The target is PTS lactose/cellobiose transporter subunit IIA from Bacillota.

Target sequence: MEIQVEEAVVKLILHGGNTRKEAYKAIDYAEKYQFDEADKHLQIAQDQFQEGHIWQTKLVSIRDSETVAHPSFLLIHGQDHLMTAQAELQLAKRIIEQYKHQQRLEERLTKLENQA

Starting minibinder sequence: SERIREARREIQEKKRALREAIRELREVSASGGGASAARRQAIKWYIIQLIYQIQYLKQVIDDELNQ

Every structure and every effect on binding described here is a computational prediction, not a measurement.

## Step 1: A30→D/K58→Q

Mutating the starting binder with A30→D/K58→Q is predicted to be advantageous. In the binder's loop, A30 only grazes target R20, whereas D30 forms a salt bridge with it. On helix 2, K58 hydrogen bonds to the backbone of target Q98 and rests against Q102 and L105. Q58 instead hydrogen bonds to target H101 and Q102 and lies against H101 and L105. An amide can both donate and accept hydrogen bonds, which may suit this polar patch, but either mutation could account for the gain. Both are carried forward as the running best.

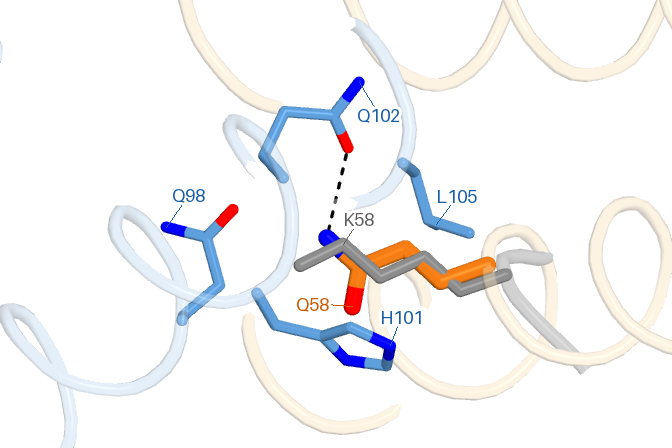
Binder K58→Q beside target Q98, H101, Q102 and L105, with the old side chain gray, the new one orange and target residues blue. Here and below, any dashes link polar atoms that lie close in one sampled model; the text follows the consensus of the predictions, so the two can differ.

## Step 2: I48→D

I48→D, on binder helix 2, is expected to hurt badly and is dropped. I48 makes only glancing contact with target L91 and R94, yet the variant cannot be placed reliably on the target. Aspartate is charged and a poor helix former, so it may disturb the helix or be costly to bury near a leucine.

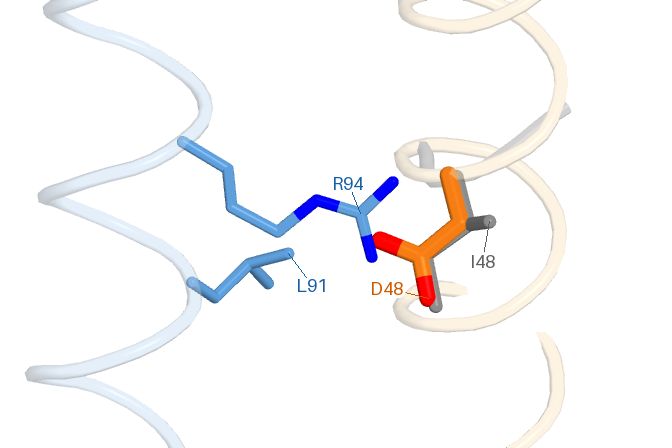
Binder I48→D, overlaid on the earlier pose, near target L91 and R94.

## Step 3: R8→Y/K44→D/I47→F

The combination R8→Y/K44→D/I47→F is predicted to be damaging. On binder helix 1, R8 forms salt bridges with target E106 and E113; tyrosine gives up both, though it hydrogen bonds to E106 and still touches L109. On helix 2, D44 leaves target L91 and puts a negative charge beside E88, while binder F47 keeps target L91 but loses I95. Poorer charge matching is a plausible cause, although no mutation is isolated. The running best stands.

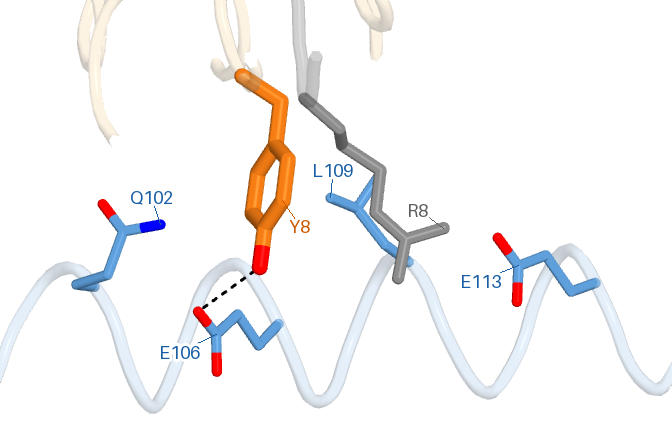
Binder R8→Y with target Q102, E106, L109 and E113.

## Step 4: R8→K/I22→K

R8→K/I22→K, both on binder helix 1, is predicted to be severely damaging, and neither is kept. No dependable complex emerges. Binder I22 normally sits against target Y24, I27 and I95, a hydrophobic cluster that probably accommodates a charged lysine poorly. K8 preserves the positive charge facing target E106 and E113, but its shorter reach could also contribute.

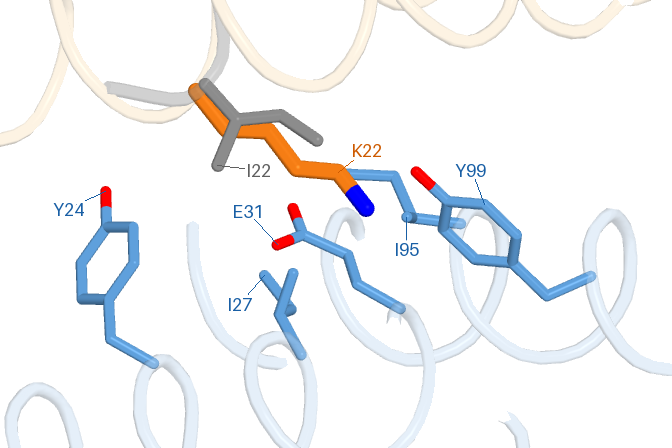
Binder I22→K, overlaid on the earlier pose, among target Y24, I27, E31, I95 and Y99.

## Step 5: L25→E

The single helix 1 mutation L25→E is expected to hurt greatly. Binder L25 only brushes target Y24 and L91, but with glutamate there the binder has no convincing placement. An acid may be unwelcome between these nonpolar side chains and near target E88. Even a lightly contacting position can be sensitive to chemistry, and the leucine stays.

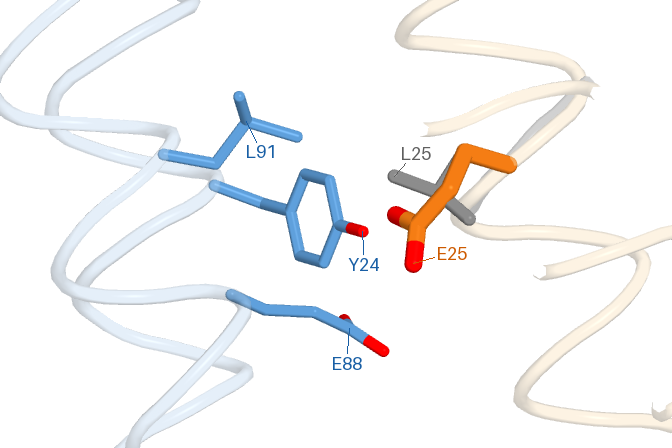
Binder L25→E, superimposed on the earlier pose, near target Y24, E88 and L91.

## Step 6: I11→T/R26→Y/I51→V

Together, I11→T/R26→Y/I51→V are predicted to be strongly damaging and are discarded. In the running best, binder I11 touches target Q102 and binder I51 touches target I95. Binder R26 lies against target Y24, hydrogen bonds to its backbone and pairs with D28. Shrinking an isoleucine on each helix may loosen the packing, but the variant's pose is too uncertain to show what changes.

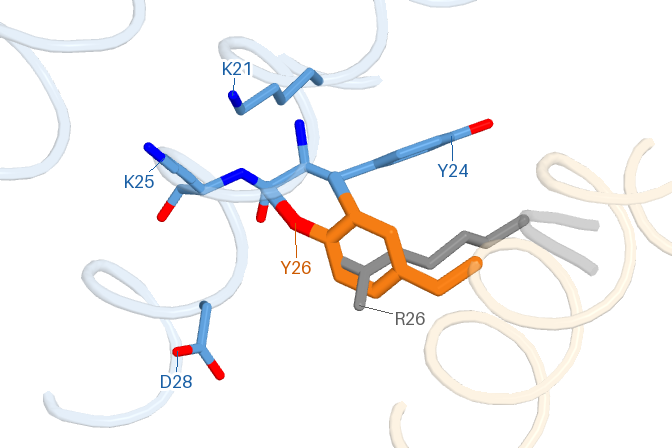
Binder R26→Y with target K21, Y24, K25 and D28.

## Step 7: Q58→Y/N66→R

On binder helix 2, Q58→Y/N66→R is expected to hurt. Y58 spreads across target Q102, L105, E106 and L109 and hydrogen bonds to E106, but forfeits the glutamine's bonds to H101 and Q102. Binder N66 hydrogen bonds to target R108, whereas R66 brings a like charge close to it. The lost bonds, the repulsion or both may outweigh the broader aromatic contact. Neither mutation is retained.

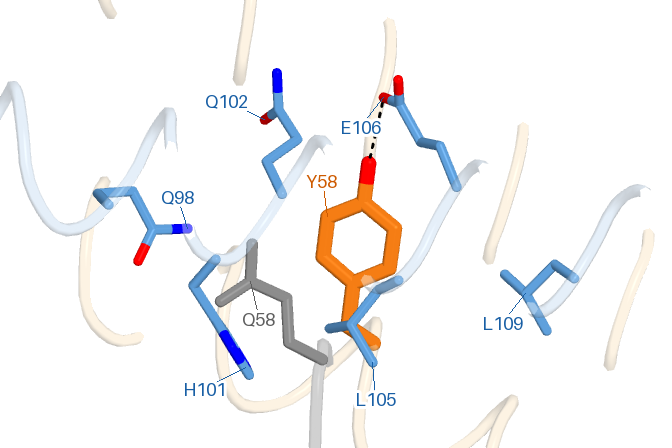
Binder Q58→Y with target Q98, H101, Q102, L105, E106 and L109.

## Step 8: R40→N/I47→W

R40→N/I47→W, also on helix 2, is predicted to be damaging, so the running best holds. Binder R40 skims target D80, T84 and E88, while N40 has no lasting contact. Binder W47 keeps target L91 and I95 and adds Y24. Elsewhere, binder K15 and S29 lose their hydrogen bonds to target Y33 and E88, respectively, and binder L65 leaves target L112. The bulky ring may shift how the binder sits, though its effect is not isolated.

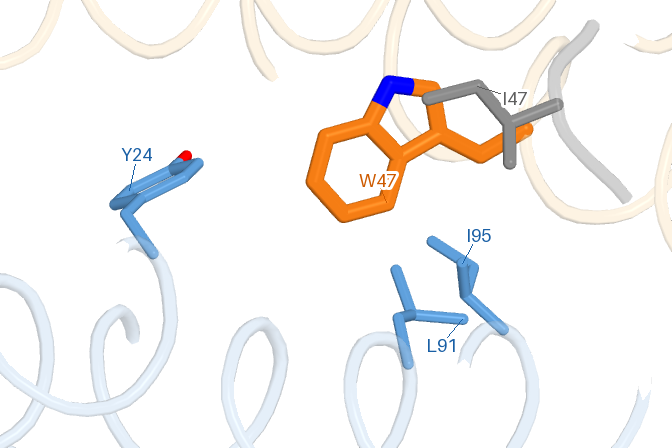
Binder I47→W with target Y24, L91 and I95.

## Step 9: R26→Y/R40→Y/N66→Y

Introducing tyrosines through R26→Y/R40→Y/N66→Y is expected to hurt. Binder Y26 touches target R20 and Y24 but lacks arginine's polar links to Y24 and D28. Binder Y40 gains contact with target T84 and a hydrogen bond to E88, while binder Y66 loses the bond to target R108. Binder I47 also slips off target I95. The new contacts apparently do not offset the losses, and the set is dropped.

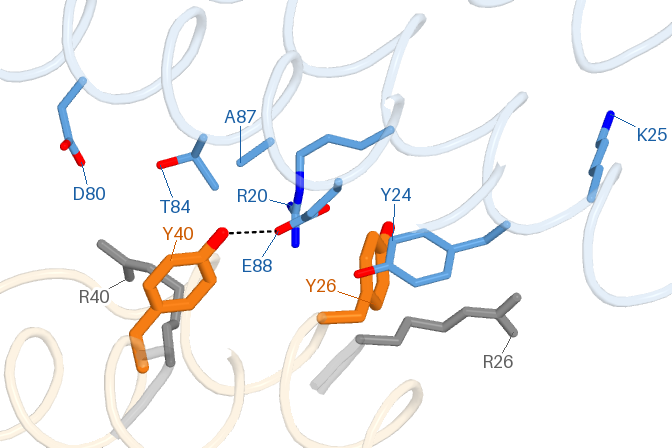
Binder R26→Y/R40→Y with target residues including R20, Y24, T84 and E88.

## Step 10: K14→A/R26→E/S29→G

K14→A/R26→E/S29→G is expected to help and becomes the running best. Binder position 14, on helix 1, has no steady target contact before or after. Binder E26 stays against target Y24 but loses the backbone hydrogen bond and the D28 salt bridge. In the loop, G29 gives up serine's bond to target E88 and just reaches R20, while binder D30 moves from target R20 to hydrogen bond with H81. Glycine may let the loop settle differently, but the contacts do not clearly explain the gain.

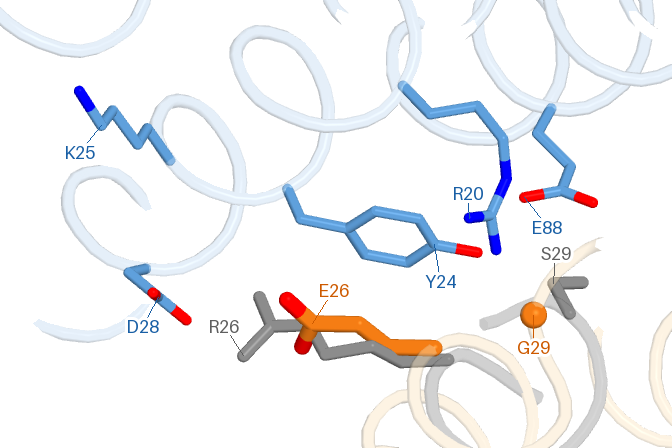
Binder R26→E/S29→G with target R20, Y24, K25, D28 and E88.

## Step 11: R19→K/I22→M

The helix 1 pair R19→K/I22→M is predicted to be highly damaging and is not kept. Binder K19 settles against target E31, which R19 only grazes. Binder M22 retains target I27 and I95 but loses Y24, and binder K44 moves from target L91 to E88. Together with step 4, this suggests that branched isoleucine fits the cluster better than a long, flexible chain, although both steps include a second mutation.

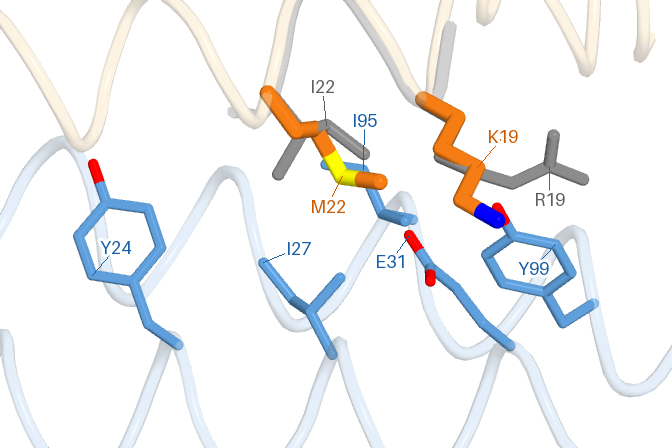
Binder R19→K/I22→M with target Y24, I27, E31, I95 and Y99.

## Step 12: R8→E/I11→R/L18→K

R8→E/I11→R/L18→K, all on helix 1, is expected to hurt severely. The variant has no trustworthy pose. Reversing the charge of binder R8 would set an acid against target E106 and E113. The other mutations add positive charges where binder I11 lightly meets target Q102 and binder L18 lightly meets target Q98 and Y99. Any of these could be responsible, and all are discarded.

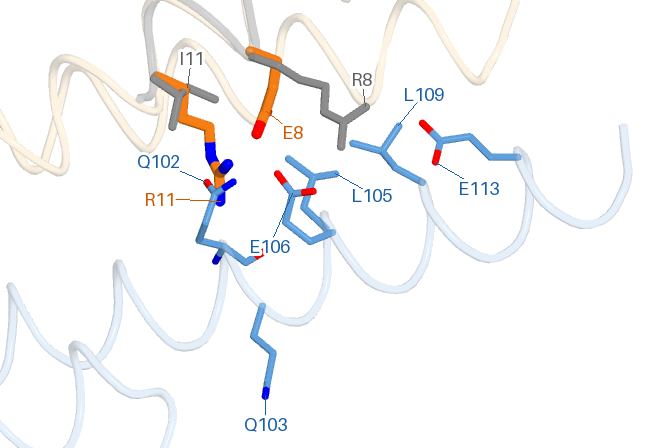
Binder R8→E/I11→R, overlaid on the earlier pose, with target residues including Q102, E106, L109 and E113.

## Step 13: K15→L/I54→T

The prediction for K15→L/I54→T is that it is very damaging, leaving the running best unchanged. On binder helix 1, leucine cannot make K15's hydrogen bond to target Y33. On helix 2, threonine offers less nonpolar surface than I54 presents to target Q98, and it favors helices less. With no reliable complex to inspect, these remain possible causes only.

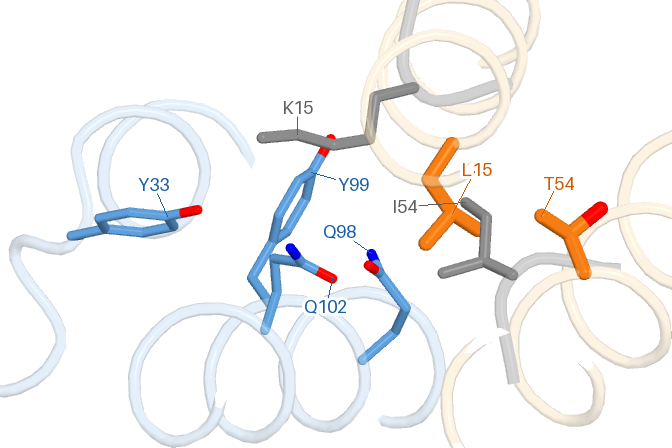
Binder K15→L/I54→T, superimposed on the earlier pose, with target Y33, Q98, Y99 and Q102.

## Step 14: I11→M/R19→S/L25→F

Changing helix 1 with I11→M/R19→S/L25→F is expected to hurt a great deal. Beforehand, binder I11 and R19 only skim target Q102 and E31, respectively, while binder L25 rests against target E88. Afterward the binder's placement is uncertain. A phenyl ring might crowd the space that leucine fills, but the three effects cannot be separated. None is carried forward.

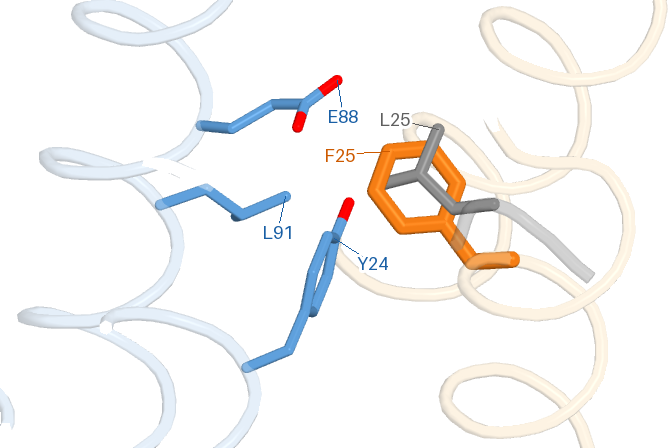
Binder L25→F with target Y24, E88 and L91.

## Step 15: L18→A

On its own, L18→A on helix 1 is predicted to be strongly damaging and is rejected. Binder L18 has marginal contact with target Q98 and Y99, and alanine has none that persists. That small difference does not explain so large an effect.

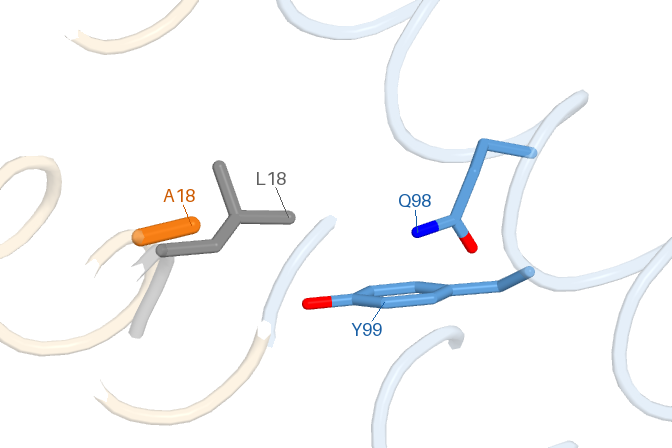
Binder L18→A with target Q98 and Y99.

## Step 16: L18→S/D30→G

L18→S/D30→G is predicted to be tolerated, with little net change, and the running best stays. Binder S18, like alanine, makes no steady target contact. In the loop, D30 hydrogen bonds to target H81 but lies near the like-charged D80; G30 instead bonds through its backbone to target T84, and binder S31 gains a bond to target H77. The loop change may offset a cost at position 18, or serine may be less costly than alanine.

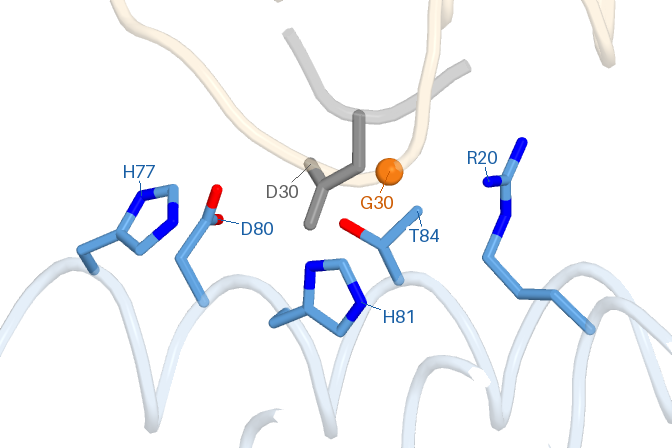
Binder D30→G with target R20, H77, D80, H81 and T84.

## Step 17: K15→Q

K15→Q, on helix 1, is predicted to be advantageous and joins the running best. Binder K15 hydrogen bonds to target Y33, whereas Q15 bonds to target Q98 and lies against Y99. Binder I11 also closes on target Q102, and binder L25 gains a backbone hydrogen bond to target R20, although binder I61 leaves target L109. This mutation acts alone, so the gain belongs to it. The shorter, neutral amide may seat helix 1 more snugly.

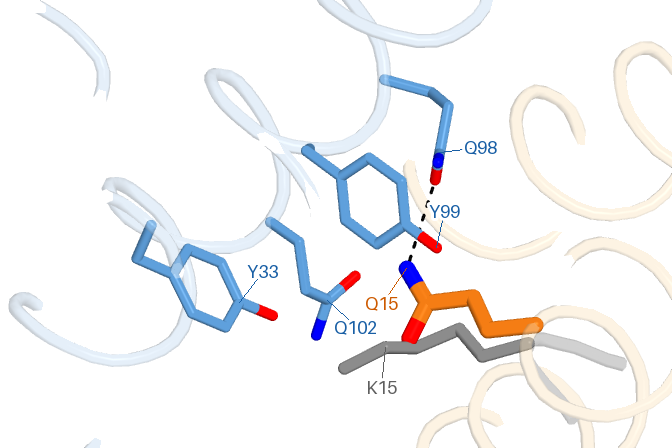
Binder K15→Q with target Y33, Q98, Y99 and Q102.

## Step 18: E26→R/G34→E

E26→R/G34→E is expected neither to help nor to hurt appreciably, and is not adopted. Binder R26 recovers its salt bridge with target D28 and its hydrogen bond to the Y24 backbone. Binder position 34, on helix 2, has no lasting target contact as either residue. Unless the two effects cancel, the restored polar links seem to add little.

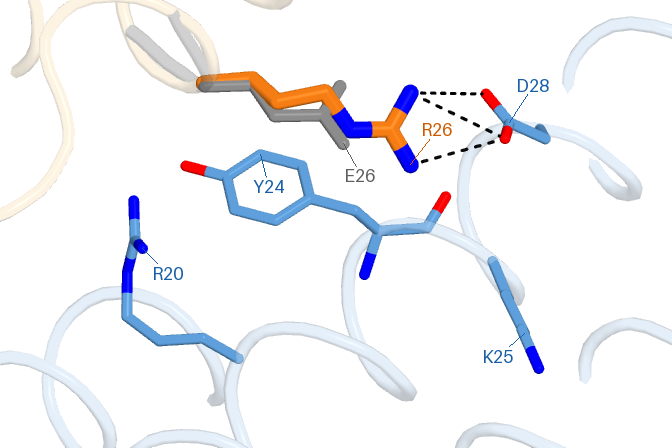
Binder E26→R with target R20, Y24, K25 and D28.

## The resulting design

The overall best is the design from step 17, carrying K14→A/K15→Q/R26→E/S29→G/A30→D/K58→Q. It is predicted to bind far better than the start, and its interface is modelled with confidence.

Final sequence: SERIREARREIQEAQRALREAIRELEEVGDSGGGASAARRQAIKWYIIQLIYQIQYLQQVIDDELNQ

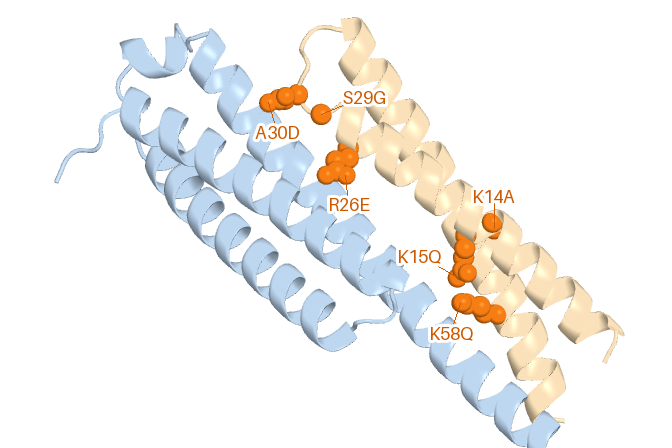
The whole final complex, with the target pale blue, the binder pale orange and side chains that differ from the start as orange spheres.

## What this target wants

The predictions favor two helices that cover the target's nonpolar patches with aliphatic side chains. Binder I22 fits target Y24, I27 and I95, binder I47 covers target L91 and I95, and binder L18 and L25 flank I22. At the other end, binder I4 and L65 meet target L109, and binder I61 meets target L105.

Around these patches, the predictions favor amides and complementary charges. Glutamine at binder position 15 engages target Q98 and Y99, and glutamine at 58 engages target H101 and Q102, though only the former is tested alone. Binder R8 pairs with target E106 and E113, binder R23 with target E31, and binder K44 with target E88, while binder D62 and N66 hold target R108. Binder positions 26 and 30 appear more permissive.

The clearest things to avoid in the binder are acids at 25 or 48 and alanine at 18, each predicted to be very damaging alone despite sparse target contact. Combined mutations also argue, less directly, against replacing I22, putting large aromatics at 47 or 58, and placing like charges beside target E88, E106, E113 or R108.